The target is the UPF0102 protein CMC96_13370, from Bacteroidota.

Target sequence: MAQHNDIGKKGEAIALTFLREKGYHVRETNWIYRKAELDLVAEYENQLVVVEVKTRTSREFESPKEAVTIKKQKHIVRAADAYIQEFDIDMECRFDIVSVLLEANNVEIEHIEDAFYPML

Starting minibinder: QVYIKRPDIEMSSKEQLEEIKKQVSKVEDGGEAEVDLDQLATFFYGLFGVYGASKDELDEFFASDSNLRSKKQIEKLISLSDELLNR

All structures and binding effects described here are computed rather than measured.

## Round 1: S12A

Versus the starting design, our first reference, the S12A variant is predicted to be a much weaker binder. Ser12 sits in a binder loop just before helix 1 and only brushes the target's Arg20, yet with alanine the binder cannot be placed reliably. That light contact hardly explains the loss. Serine often caps the start of a helix, so its hydroxyl may help shape this stretch.

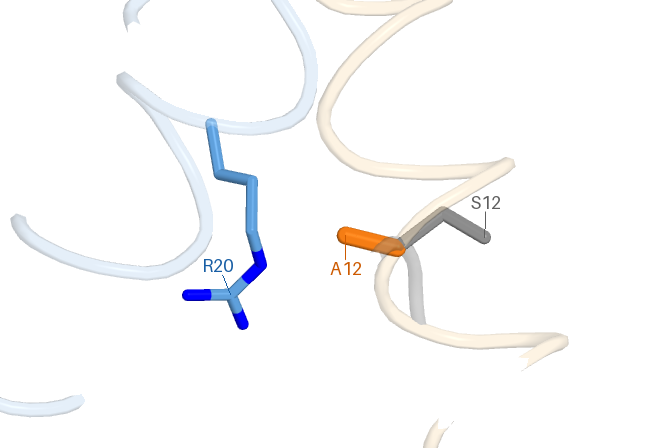
S12A overlaid on the reference pose, with the old side chain in gray, the new one in orange and the target's Arg20 in blue. Here and below, any dashes link polar atoms that lie close in one sampled model; only those that persist from model to model count as bonds in the text.

## Round 2: L47R

Applied to this binder, L47R is predicted to be highly detrimental to binding. Leu47, on binder helix 2, grazes the target's Thr17, while the arginine variant has no dependable binding position. A long, charged side chain may fit poorly where a hydrophobic one sat.

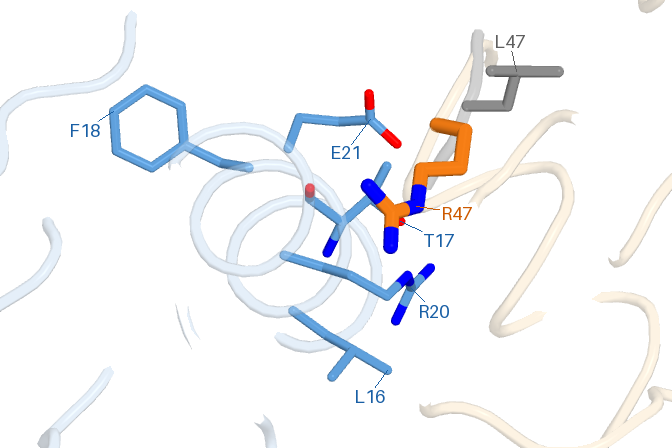
L47R overlaid on the reference pose, near the target's Thr17, Arg20 and Glu21.

## Round 3: Y45Q

In the predictions, Y45Q appears to compromise binding severely. Tyr45, also on helix 2, rests against the target's Lys10, and with glutamine the whole arrangement becomes uncertain. An aromatic ring offers a broad face to the hydrocarbon stem of a lysine, which a flexible amide probably cannot replace.

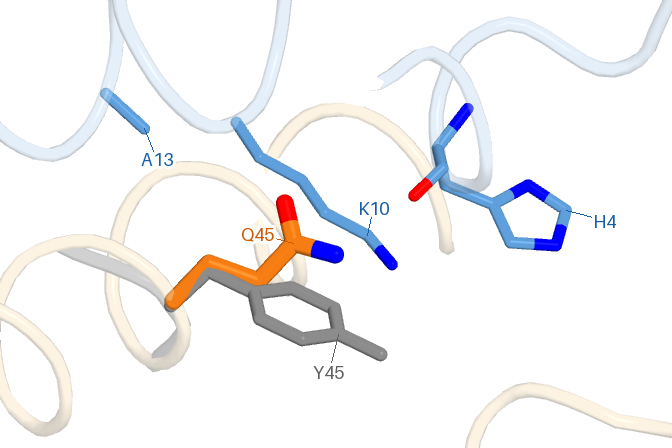
Y45Q overlaid on the reference pose, with the target's His4, Lys10 and Ala13.

## Round 4: E10Y

Compared with the reference, the E10Y variant is expected to bind far more weakly. Glu10, in the binder loop, lies against His25 on a target strand. Tyrosine could in principle stack with a histidine, but no convincing complex emerges. Its ring may be too bulky for the place where loop meets strand.

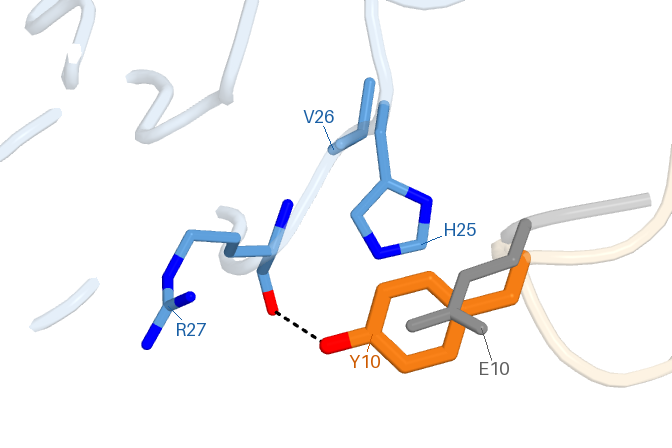
E10Y beside the target's His25, Val26 and Arg27.

## Round 5: I9W

In this binder, I9W is predicted to be detrimental to binding. The binder's Ile9 nestles against the target's Val26 and hydrogen-bonds through its backbone to the target's Arg20. Tryptophan keeps both interactions, so the contacts alone do not explain the drop. A large, flat ring may simply fit less snugly than a compact, branched side chain.

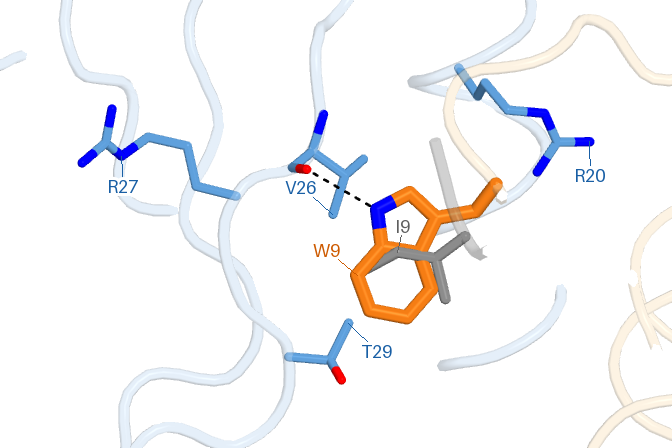
I9W with the target's Arg20, Val26, Arg27 and Thr29.

## Round 6: V50W

As modelled, V50W appears to undermine binding badly. Val50, on binder helix 2, tucks against Thr17 and Phe18 on a target helix, whereas the tryptophan variant finds no well-defined placement. Closely packed helices leave little spare room, and the much larger side chain probably wedges them apart.

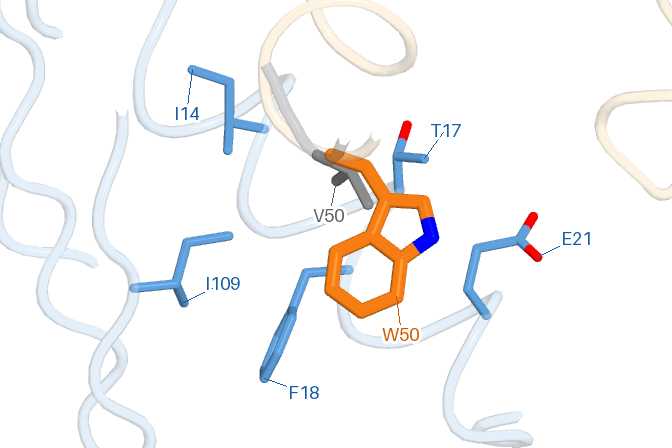
V50W among the target's Ile14, Thr17, Phe18 and Ile109.

## Round 7: L47A

Next to the reference, the L47A variant is predicted to be the weaker binder. Alanine keeps leucine's light contact with the target's Thr17 and also skims Glu21, but the binder shifts. Its Arg6 gains a hydrogen bond to target Thr17, its Ile9 meets target Leu16, and its Asp38 forms a salt bridge with target Lys10. Meanwhile, binder residues Glu10, Tyr45 and Val50 lose their packing with the target's His25, Lys10 and Thr17, respectively.

Since both arginine and alanine fare worse, Leu47 may help hold helix 2 in position despite making little contact itself.

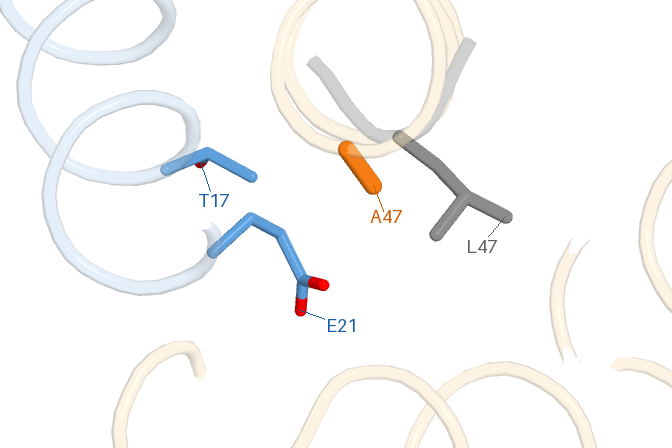
L47A near the target's Thr17 and Glu21, with the old binder overlaid on the new pose.

## Round 8: G49F

Applied to the reference, G49F is predicted to be very harmful to binding. Gly49, on helix 2, lies just within reach of the target's Ile14 and Val107. Those hydrophobic neighbors might seem to invite a phenylalanine, but the variant cannot be positioned with any certainty. There is probably no room for a ring projecting from this point on the helix.

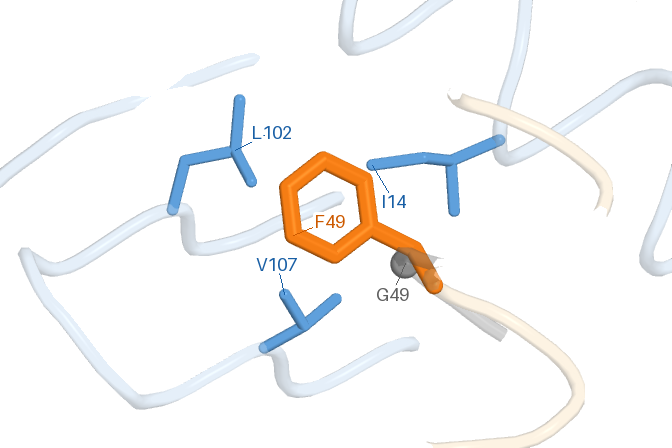
G49F with the target's Ile14, Leu102 and Val107.

## Round 9: S64N

According to the predictions, S64N appears to be neutral. Neither serine nor asparagine makes lasting contact with the target from this binder loop position, so trading one small polar side chain for another plausibly matters little. The mutation is not carried forward.

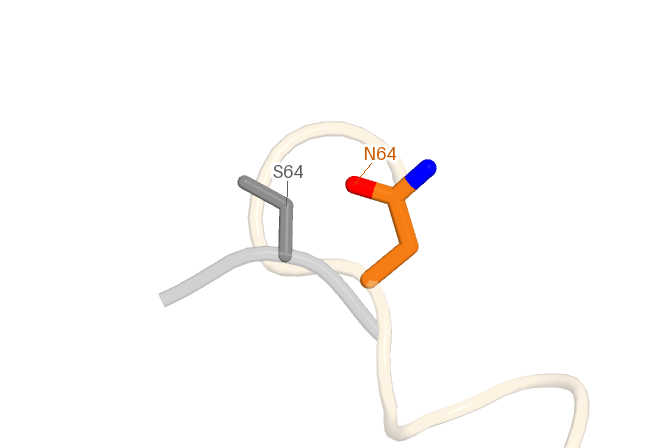
S64N with the old binder overlaid on the new pose and no target residue close enough to draw.

## Round 10: G46T

Versus the reference, the G46T variant is expected to be a far weaker binder. Gly46, on helix 2, lightly touches the target's Ala13, Ile14 and Thr17, and with threonine the binder no longer settles into a clear position. Glycine lets two helices approach very closely, and a side chain that branches right beside the backbone would likely prevent that.

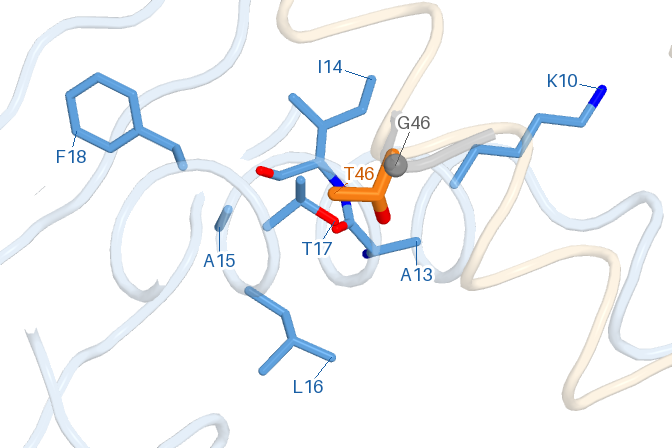
G46T overlaid on the reference pose, facing the target's Ala13, Ile14 and Thr17.

## Round 11: I9M

For this binder, I9M is predicted to be strongly detrimental to binding. Ile9 supplies packing against the target's Val26 and a backbone hydrogen bond to its Arg20, while methionine leaves the complex poorly defined. Both methionine and tryptophan are hydrophobic, so greasiness alone seems insufficient. Isoleucine's branched shape may steady the loop in a way neither can.

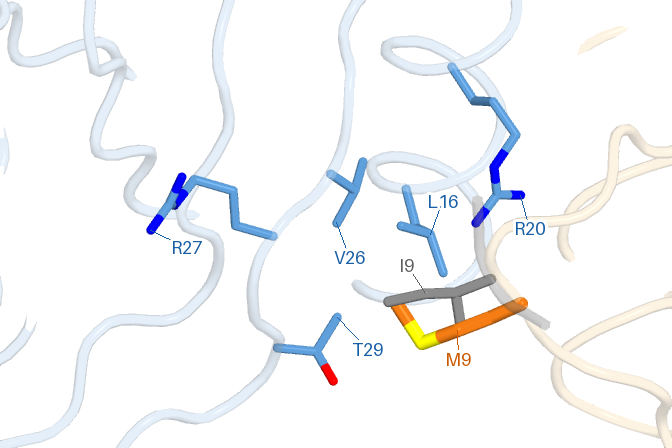
I9M with the target's Leu16, Arg20 and Val26.

## Round 12: Q16R

In the computed comparison, Q16R appears to weaken binding sharply. Gln16, on binder helix 1, makes glancing contact with the target's Arg20, and the arginine variant yields no trustworthy arrangement. Repulsion between the two positive charges is a plausible cause, especially as that target arginine also holds the binder loop's backbone. The starting design is still the reference.

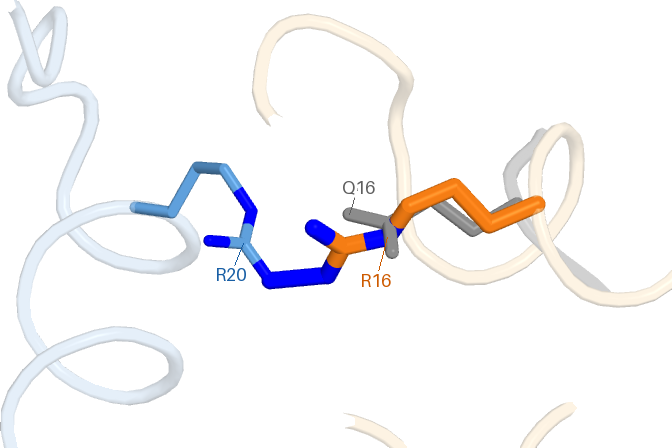
Q16R next to the target's Arg20.

## Round 13: K55F

Against the reference, the K55F variant is predicted to be a much stronger binder. Lys55, on binder helix 3, leans on the target's Leu102, and phenylalanine keeps the same partner. The gain likely comes from the quality of that contact: a nonpolar ring can cover a leucine without bringing a charge onto a hydrophobic surface. K55F is carried forward as the new reference.

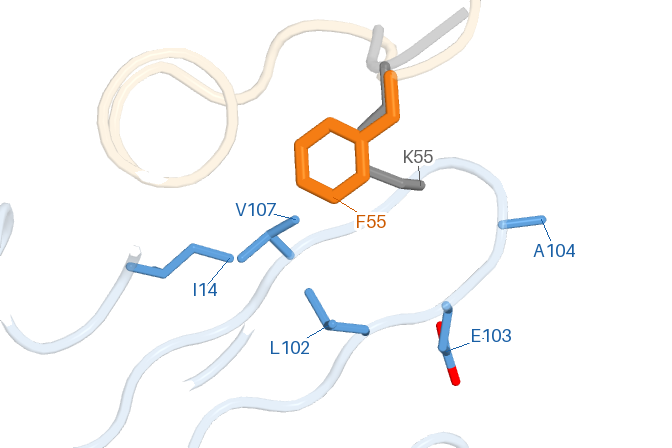
K55F with the target's Ile14, Leu102 and Val107.

## Round 14: Y45W

Applied to the K55F binder, Y45W is predicted to be detrimental to binding. Tryptophan lies against the target's Lys10 as tyrosine does, and the binder's Phe55 even picks up the target's Val107, so lost contacts do not account for the result. Taken with Y45Q, it suggests that this position prefers tyrosine's particular ring size or its hydroxyl. Tyr45 stays.

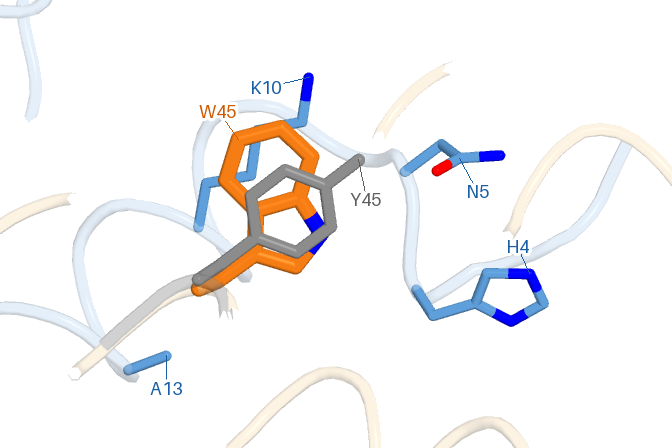
Y45W with the target's His4, Asn5, Lys10 and Ala13.

## Round 15: E10N

In the predictions, E10N appears to boost binding. In the current reference, the binder's Glu10 both touches and hydrogen-bonds to the target's His25. Asparagine gives up that bond but keeps the packing, adds contact with the target's Val26, and hydrogen-bonds to the Val26 backbone. Relative to this reference, binder Ile9 also gains contact with target Val26, and binder Phe55 with target Lys10.

A short amide is well suited to pairing with a strand's backbone, and it may draw the loop in where tyrosine could not fit. K55F+E10N becomes the reference.

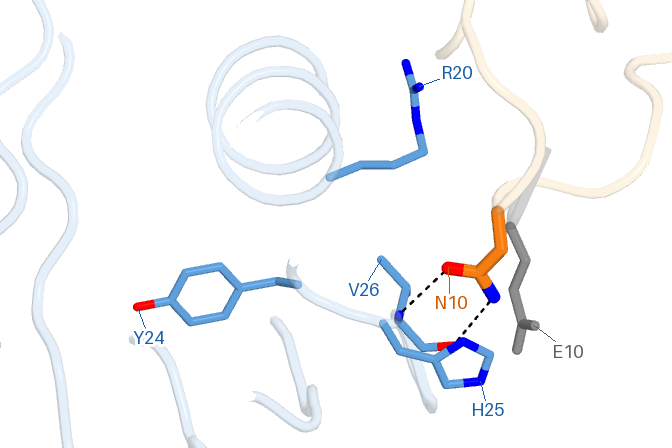
E10N with the target's Arg20, Tyr24, His25 and Val26.

## Round 16: L37F

Versus the new reference, the L37F variant is expected to bind about equally well. Leu37, on binder helix 2, sits against the target's His4, whereas phenylalanine contacts its Met1. Hydrogen bonds from binder Asp38 to target His4 and from binder Tyr45 to target Asn5 disappear. The new packing may roughly offset those losses, and Leu37 is retained.

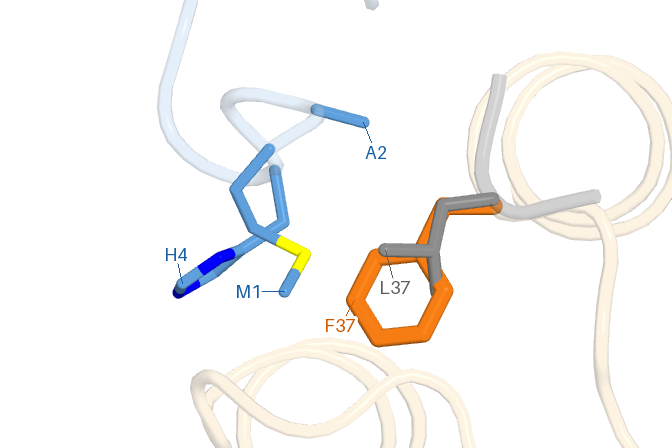
L37F with the target's Met1, Ala2 and His4.

## Round 17: R6I

Applied to this binder, R6I is predicted to be neutral for binding. Arg6, in a binder loop, only grazes the target's Leu16, and isoleucine makes no consistent contact. Elsewhere, binder Asp38 gains packing against target His4, while binder Phe62 loses its backbone hydrogen bond to that histidine. Position 6 seems peripheral, and the reference is unchanged.

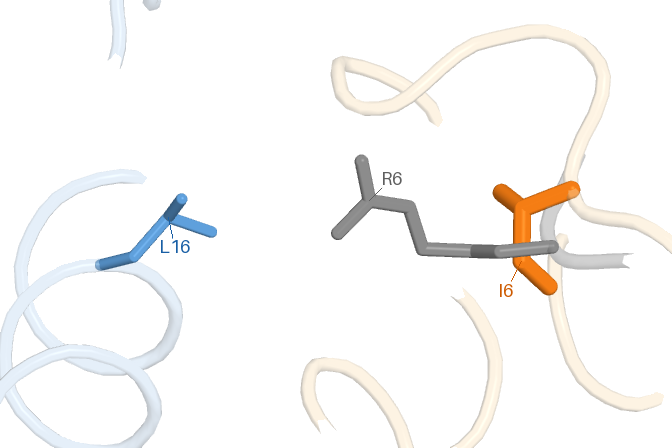
R6I near the target's Leu16.

## What this target wants from a binder

The best design in the series is K55F+E10N, predicted to bind far better than the start, with a confidently modelled interface.

Final sequence: QVYIKRPDINMSSKEQLEEIKKQVSKVEDGGEAEVDLDQLATFFYGLFGVYGASFDELDEFFASDSNLRSKKQIEKLISLSDELLNR

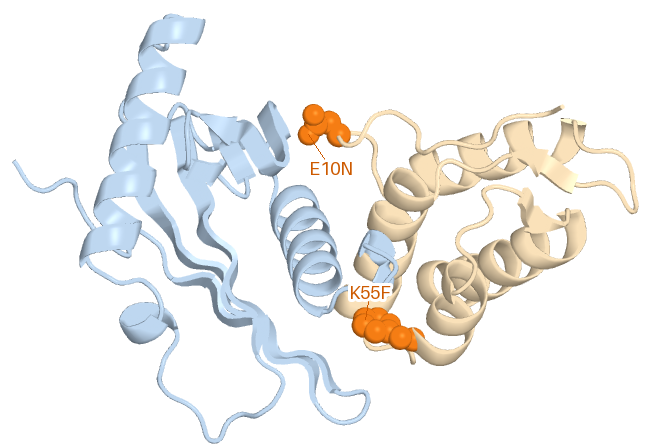
The whole final complex, with the target in pale blue, the binder in pale orange and the binder's changed side chains, Asn10 and Phe55, as orange spheres.

Along the target's His25 and Val26, the predictions favor a binder loop with a branched hydrophobic isoleucine at position 9 and a short amide at position 10 that can reach the strand's backbone. The backbones of binder Ile9 and Met11 hydrogen-bond to target Arg20, and binder Ser13 bonds to target Arg20 and Glu21. Nearby, the binder does best keeping serine at 12 and avoiding arginine at 16.

On helix 2, they favor a close fit: glycine at 46 and 49, leucine at 47, Thr42 against target Ala13, and a compact valine at 50 against target Thr17 and Phe18. Tyrosine suits position 45, where it covers target Lys10 and hydrogen-bonds to target Asn5. The binder's Leu37, Asp38 and Ala41 gather around target His4, with phenylalanine also tolerated at 37.

On helix 3, they favor a hydrophobic ring over lysine at position 55, where it meets the target's Lys10, Ile14 and Leu102. The binder's Asp59 adds a salt bridge to that same lysine, and its Phe62 makes backbone hydrogen bonds to target His4 and Asn5.

Above all, the predictions argue against added bulk at binder positions 9, 10, 45, 46, 49 and 50, and against assuming that a residue is free to change just because it hardly touches the target.